A tyrosine sits partway along a helical stretch of UPF0102 protein CWT12_08075, from Actinomyces, between an arginine and, a turn further on, an aspartate and a leucine. Together with a strand near the C-terminus, this patch was the site for a 70-residue minibinder. Nothing here was tested at the bench: the structures and all effects on binding are a model's predictions.

The target sequence, which may be one domain of the protein: MPTAPPSPAAALPSAAVAPPDDPGSEGSPGTDSRRLIGQRGEAIAARYLTDLGWRILDRNWRPGPGLRGEIDVVALEPRPTGPGVLVIVEVKTRTSAVAGPPAAAVGPLKLLRLRSLAVACAAAHSVPHSALRLDVVSVELRAGRPALLRHHRGVGD

The starting binder: SYFIVIEIPNEKDKNGNIKYETIVIIAETKEQVEEVLEKLKGKKVRVRVYSDDGVHYELVYANVEKYYKQ

A model of the two together, with the target as the first chain:
């Protein structure tokens, strides 16, 4: 294996100008925490898919006018031969370690919406594929314990 | 961190293909990885372990063995 190049700290694009904040204010957990929790879950899911050899084509893809919602991850699952499978991945993240398992199921209305988004996404991404599939990845962030991810392939089949 | 990918062969789907349930445990230390692998010994699962430093473990059904994947 070639030596991986040193991992430079990614030059983050300049964040949009933030409003001035009190530099001593540390407690703004509400909305920022939920957004960060969701971002962490999506990062974990994307890393997991990449480790499996899947190709991430897009993240947080939004359709054009006329459809609502977004697709968390658009990926191509490789096949030993022939075109891969185009997979639309819904990522569900939560932090409750004591309340019960994360809800992995996608309700009927959400499933219908995701199917519509998947068709639009496939049309927008002109990549060869042998099939179109909808998957769910649920991520549970657990304090003091390893995080848990579940991958449900082919939901609604 | 370490991604411990556990694939559980399950019932067939409506097309007759084996449906896999996949569980991933994201661990921070090798000790946590070993703890998980110990609990999986003897189970009919396929386990792969991916690490940030490029060291991978791949274990075969029915027996859990460590080995590196290049």

The model could not place this binder on the target with confidence. A script made mutants, each built on and compared with the best design so far, which I'll call the template. All mutations are in the binder.

The first mutant combined E21→L and E31→K, and it was more likely to bind, by the model. The binder now settled into a pose, with L21, on its second strand, brushing target H151 and H152. K31, on the helix, made no lasting contact. Leucine may lie against histidine rings more comfortably than a charged glutamate, though the two mutations were not separated. This became the template.

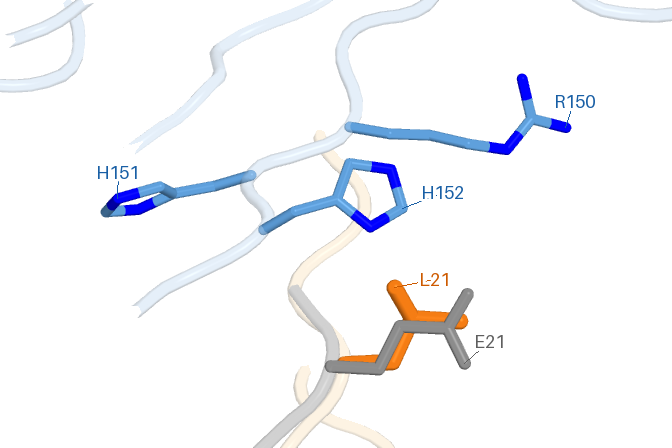
E21→L near target R150, H151 and H152, with the old side chain in gray, the new one in orange and target residues in blue. The close-ups each come from a single predicted structure, whose polar contacts are dashed; the text follows the consensus of the predictions, so the two can differ.

A27→E with Y50→H brought a large predicted loss, and no reliable pose remained. In the template, binder A27 had grazed target P146, while Y50, on the third strand, had rested against target D51. A charge beside the proline or a smaller, more polar ring at 50 could each have been responsible. Both were dropped.

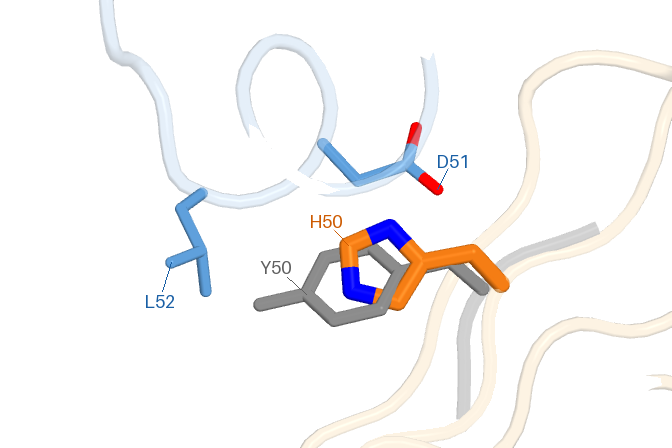
Y50→H overlaid on the template's pose, with target D51 and L52.

The mutant carrying F3→N and I25→V was predicted to bind more tightly. On the binder's first strand, F3 had lain against target I44, R47 and Y48. In the shifted pose, N3 instead formed a hydrogen bond to target D51, a natural partner for its amide. On the second strand, V25 kept isoleucine's contact with target P146 and added L148. The smaller side chains may have let the binder seat better, and both were carried forward.

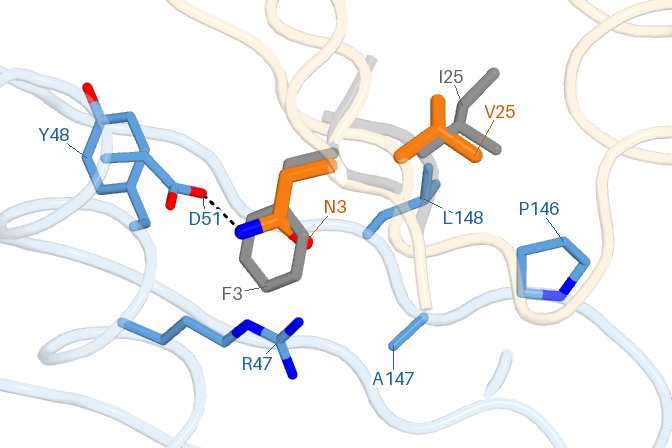
F3→N and I25→V, with target R47, Y48, D51, P146 and L148.

V5→K plus A27→S was expected to be a much weaker binder. Binder V5 had packed against target Y48, whereas lysine only skimmed target L52. S27 grazed target P146, as alanine had. The pose moved, and although binder Q32 gained P146, the N3 hydrogen bond and the contact between binder I26 and target I44 disappeared. Taking a compact hydrophobic group off the tyrosine seemed the likelier cause. The template stayed.

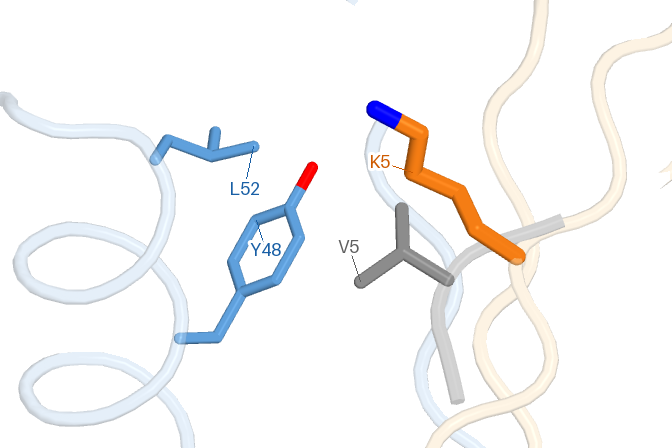
V5→K beside target Y48 and L52.

Y50→F, on its own, gave a predicted gain. The binder's ring still lay against target D51 and now reached L52 as well. The only chemical difference was the missing hydroxyl, which suggested that a plain hydrophobic ring suited this part of the target helix better than one with a polar tip. F50 joined the template.

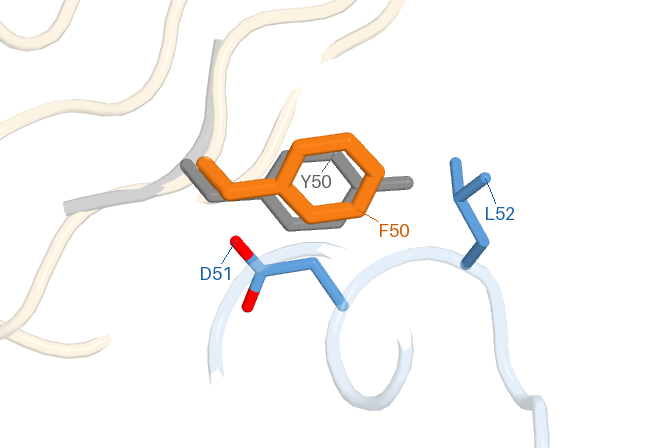
Y50→F with target D51 and L52.

With D52→E and V55→E, the ranking was about the same. Binder D52, in a loop, had formed a salt bridge with target R47; the longer glutamate lay against that arginine without the bridge. Position 55, on the fourth strand, had no steady contact either way. The bridge appeared dispensable, at least with an acid still nearby. Neither mutation was kept.

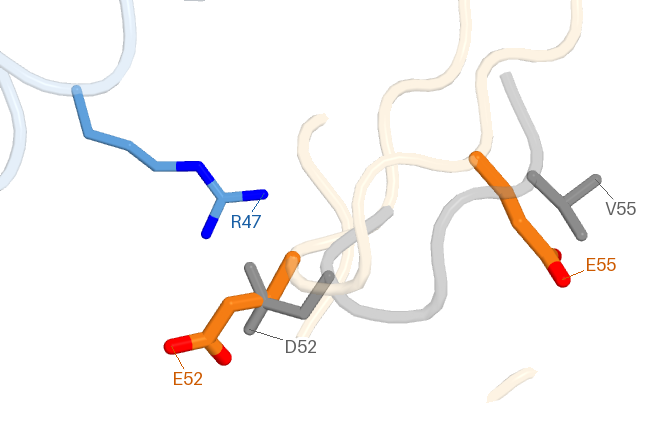
D52→E and V55→E, with target R47.

V36→T and K39→R together left predicted binding essentially unchanged. Both lay on the binder's helix, and neither held a contact with the target before or after. Binder I26 picked up target L148, to no evident benefit, and the template was retained.

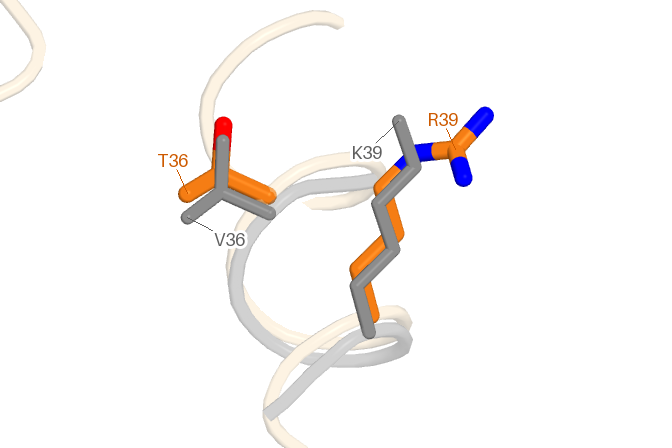
V36→T and K39→R, with no target residue close enough to draw.

The pairing of V5→L and K43→L was predicted to bind more weakly. Leucine at binder position 5 still sat against target Y48, and loop position 43 remained off the interface, so the contacts did not explain the loss. Valine's branched shape may have suited the strand better, or the new leucine in the loop may have been costly. The pair was set aside.

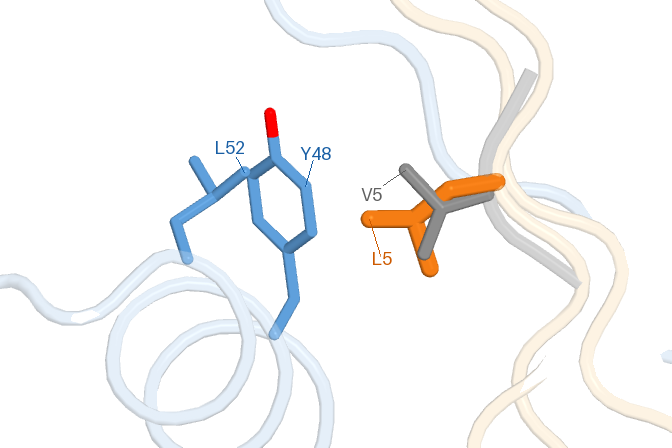
V5→L with target Y48 and L52.

E7→D with N10→I ranked better. Both were on the binder's first strand, where D7 made the same glancing contact with target R153 as glutamate had, and position 10 had no steady partner. The contacts offered no reason for the gain, though an effect on the binder's own fold was possible. This mutant became the template.

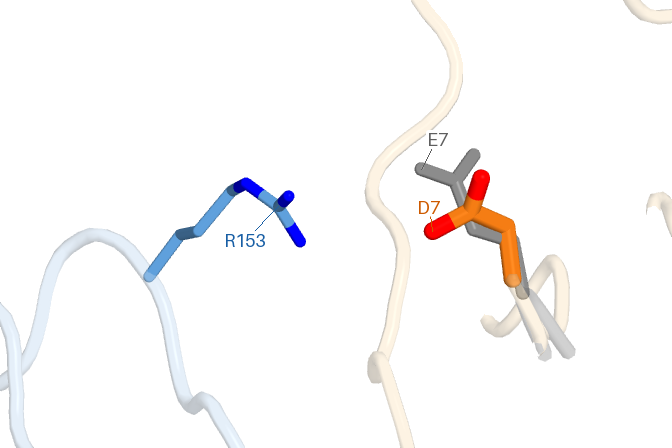
E7→D near target R153.

I26→V and K39→R made little difference to predicted binding. Binder I26 had packed against target I44 and A147, and its backbone had hydrogen-bonded to that of A147. In a shifted pose, the shorter valine lost I44 but kept both interactions with A147, while R39 made no steady contact. The backbone pairing may have mattered more than isoleucine's extra reach. The template did not change.

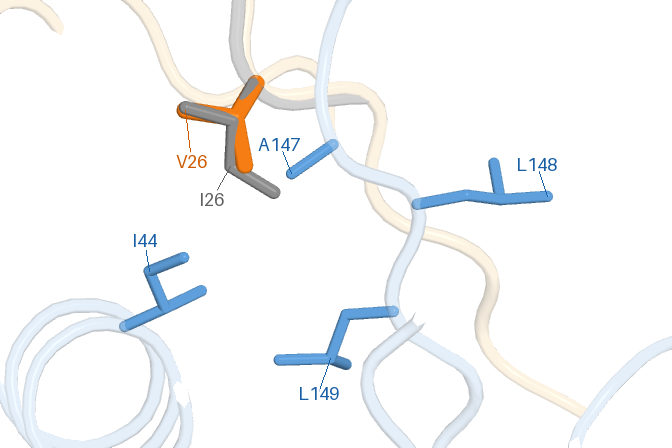
I26→V with target I44, A147, L148 and L149.

Q32→K with R48→P was far less likely to bind, by the model. Binder Q32 and R48 had only brushed target P146 and L52, respectively, and both touches vanished. The pose also shifted, pulling binder V5, V25 and I26 off target Y48, L148 and I44. A new hydrogen bond from binder K19 to the backbone of target G154 did not compensate. Proline lacks the backbone NH that sheets rely on, so it may have distorted the third strand. The mutant was discarded.

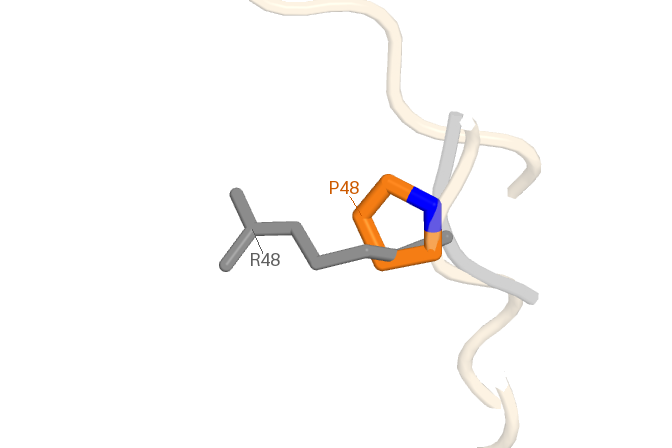
R48→P, with no target residue near enough to show.

T22→I and I26→D produced a large predicted loss, leaving no dependable pose. Binder T22 had packed against target Y48, paired backbones with H151 and hydrogen-bonded to R153. Isoleucine has no hydroxyl for side-chain hydrogen bonding, and aspartate at 26 would bring a charge to the hydrophobic spot by target I44 and A147. Either could have unsettled the strand pairing, and neither was kept.

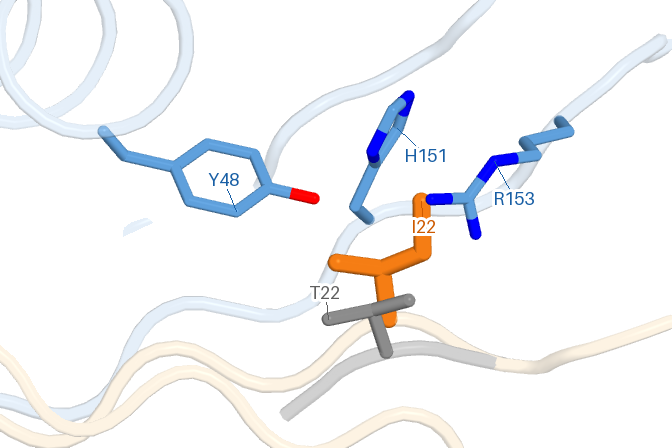
T22→I overlaid on the template's pose, with target Y48, H151 and R153.

The combination of K39→R and D52→E ranked about level with the template, which stayed. Binder R39 had no steady partner, and E52 traded aspartate's salt bridge for a faint touch on target R47. Once again, losing that bridge carried no clear predicted cost.

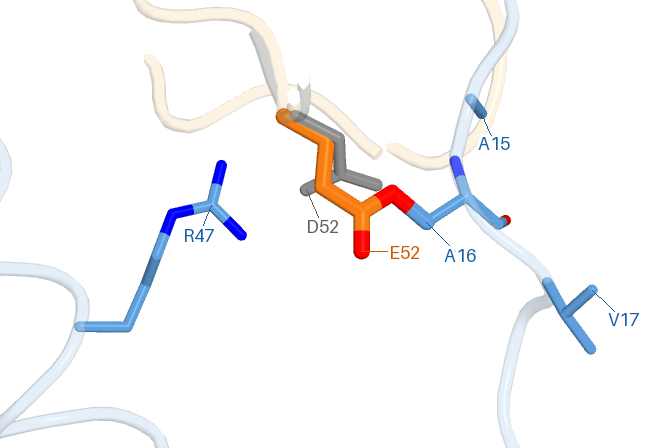
D52→E with target R47 and A15, A16 and V17.

V36→T and K39→R came up again, now on the template carrying D7 and I10, and predicted binding held steady. Neither helix position engaged the target. Binder Q32 settled against target P146, but the mutant was not adopted.

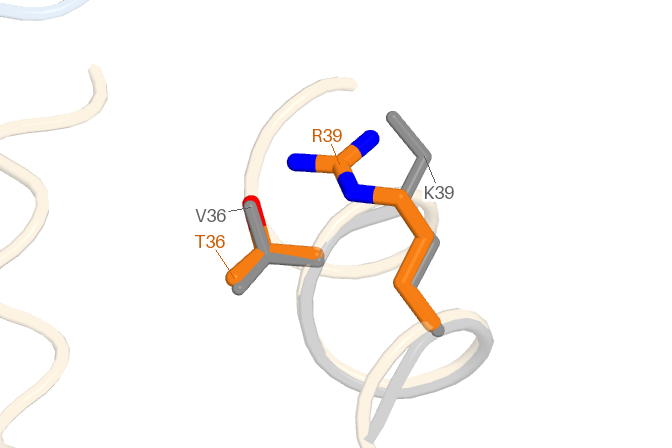
V36→T and K39→R, with no target residue in drawing range.

K39→R alone was neutral in the prediction too. The pose shifted, yet neither lysine nor arginine held on to the target, consistent with a position indifferent to which positive side chain it carried. The template kept K39.

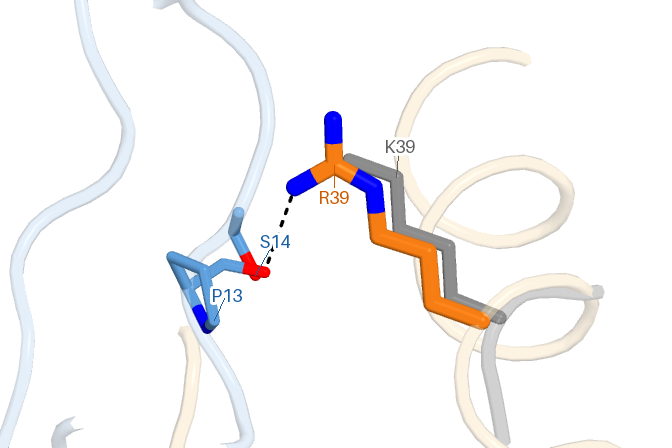
K39→R with target P13 and S14.

V5→S with L21→K was predicted to bind much more weakly. Serine barely reached target Y48, and lysine gave up the packing that binder L21 had by then established on target H152. As the pose moved, binder K19 lost its hydrogen bond to the backbone of target R153, and binder F50 lost target L52. Two hydrophobic contacts had gone at once, so their shares of the loss were unclear. The template stayed.

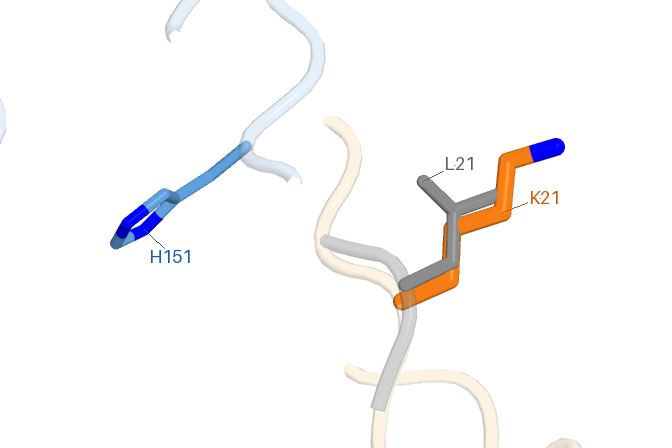
L21→K near target H151.

For K39→R plus N63→D, the model saw no real change in binding. Neither the helix position nor the loop position had a steady target contact. Binder F50 slipped off target L52, which cautioned against crediting phenylalanine's earlier gain to that contact alone. These mutations were left behind.

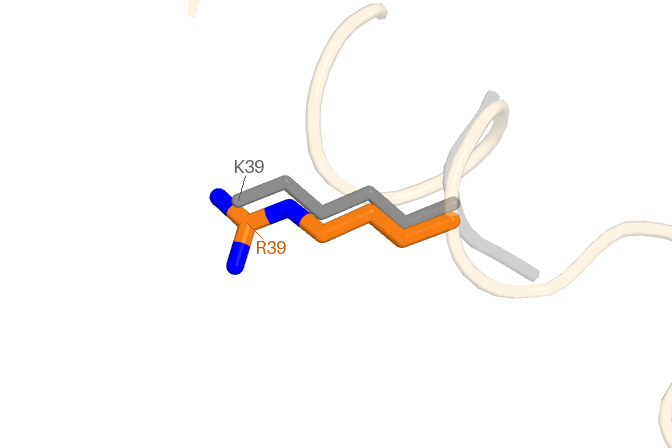
K39→R, with no target residue close enough to appear.

I23→V with Y61→G was expected to bind about as well as the template. Binder position 23, on the second strand, grazed target L149 and R150 with either side chain, and position 61, on the fourth, made no steady contact. The pose shifted and binder F50 again lost target L52, without a clear penalty. The template was retained.

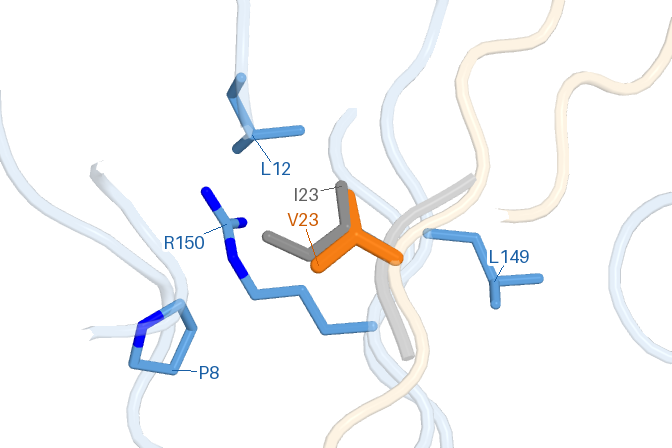
I23→V with target L149, R150, P8 and L12.

I26→Y with R48→Q ranked far worse. The binder's new tyrosine still lay against target I44 and A147, but the backbone hydrogen bond to A147 was gone, and in the shifted pose binder V25 lost target P146 and L148. Binder Q48 brushed target L52 just as arginine had. The bulky ring probably pried this end of the strand away, although its effect was not isolated. The mutant was rejected.

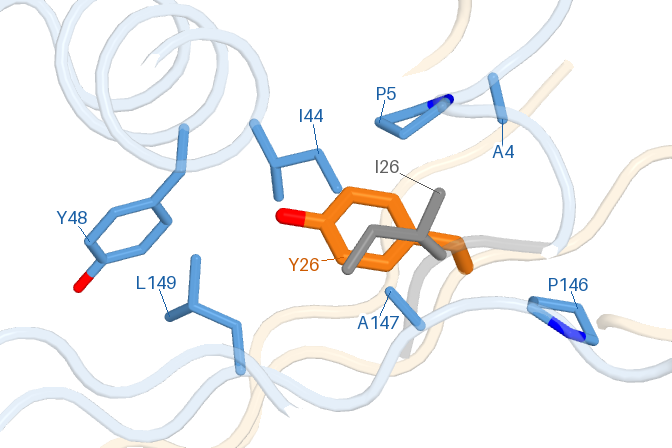
I26→Y with target I44, Y48, P146, A147 and L149.

The best design overall was therefore the template carrying F3→N, E7→D, N10→I, E21→L, I25→V, E31→K and Y50→F. It ranked far better than the start, and its interface was predicted with confidence.

Its sequence: SYNIVIDIPIEKDKNGNIKYLTIVVIAETKKQVEEVLEKLKGKKVRVRVFSDDGVHYELVYANVEKYYKQ

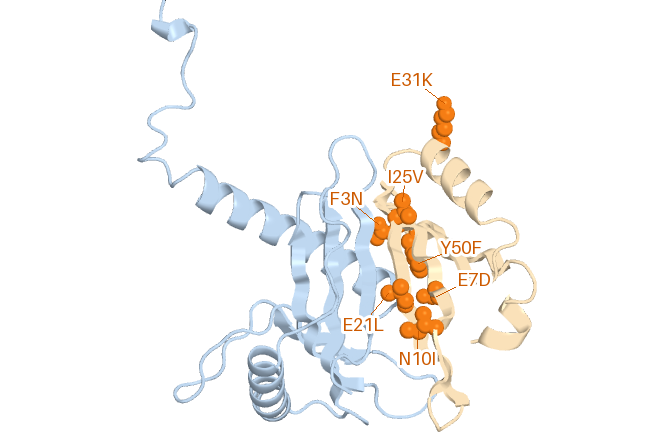
The final complex, with the target in pale blue, the binder in pale orange and side chains that differ from the start as orange spheres.

For this target, the predictions favored a binder that laid a strand alongside the target's own, with backbone hydrogen bonds from binder T22, V24 and I26 to target H151, L149 and A147. Modest hydrophobic side chains lined that strand: binder L21 on target H152, V24 on Y48 and L149, V25 on P146 and L148, and I26 on I44 and A147, with valine an acceptable substitute at 26. At the R153 end of the target strand, binder T22 and K19 supplied polar groups for hydrogen bonds.

On the target helix, Y48 was the hub, covered by binder V5, T22 and V24. The favored design had valine at 5, a small hydrogen-bonding asparagine at 3 facing target D51, and phenylalanine rather than tyrosine at 50, against target D51 and L52. Either acid served at binder position 52, near target R47, and conservative swaps at 23, 36 and 39 changed little.

The features to avoid came from paired mutations and so remain inferences: polar or longer side chains at binder position 5, a charge at 21, an acid or a bulky ring at 26, loss of the hydroxyl at 22, and proline in the third strand. The mutants with A27→E and Y50→H also counsel caution about polar changes at those two spots.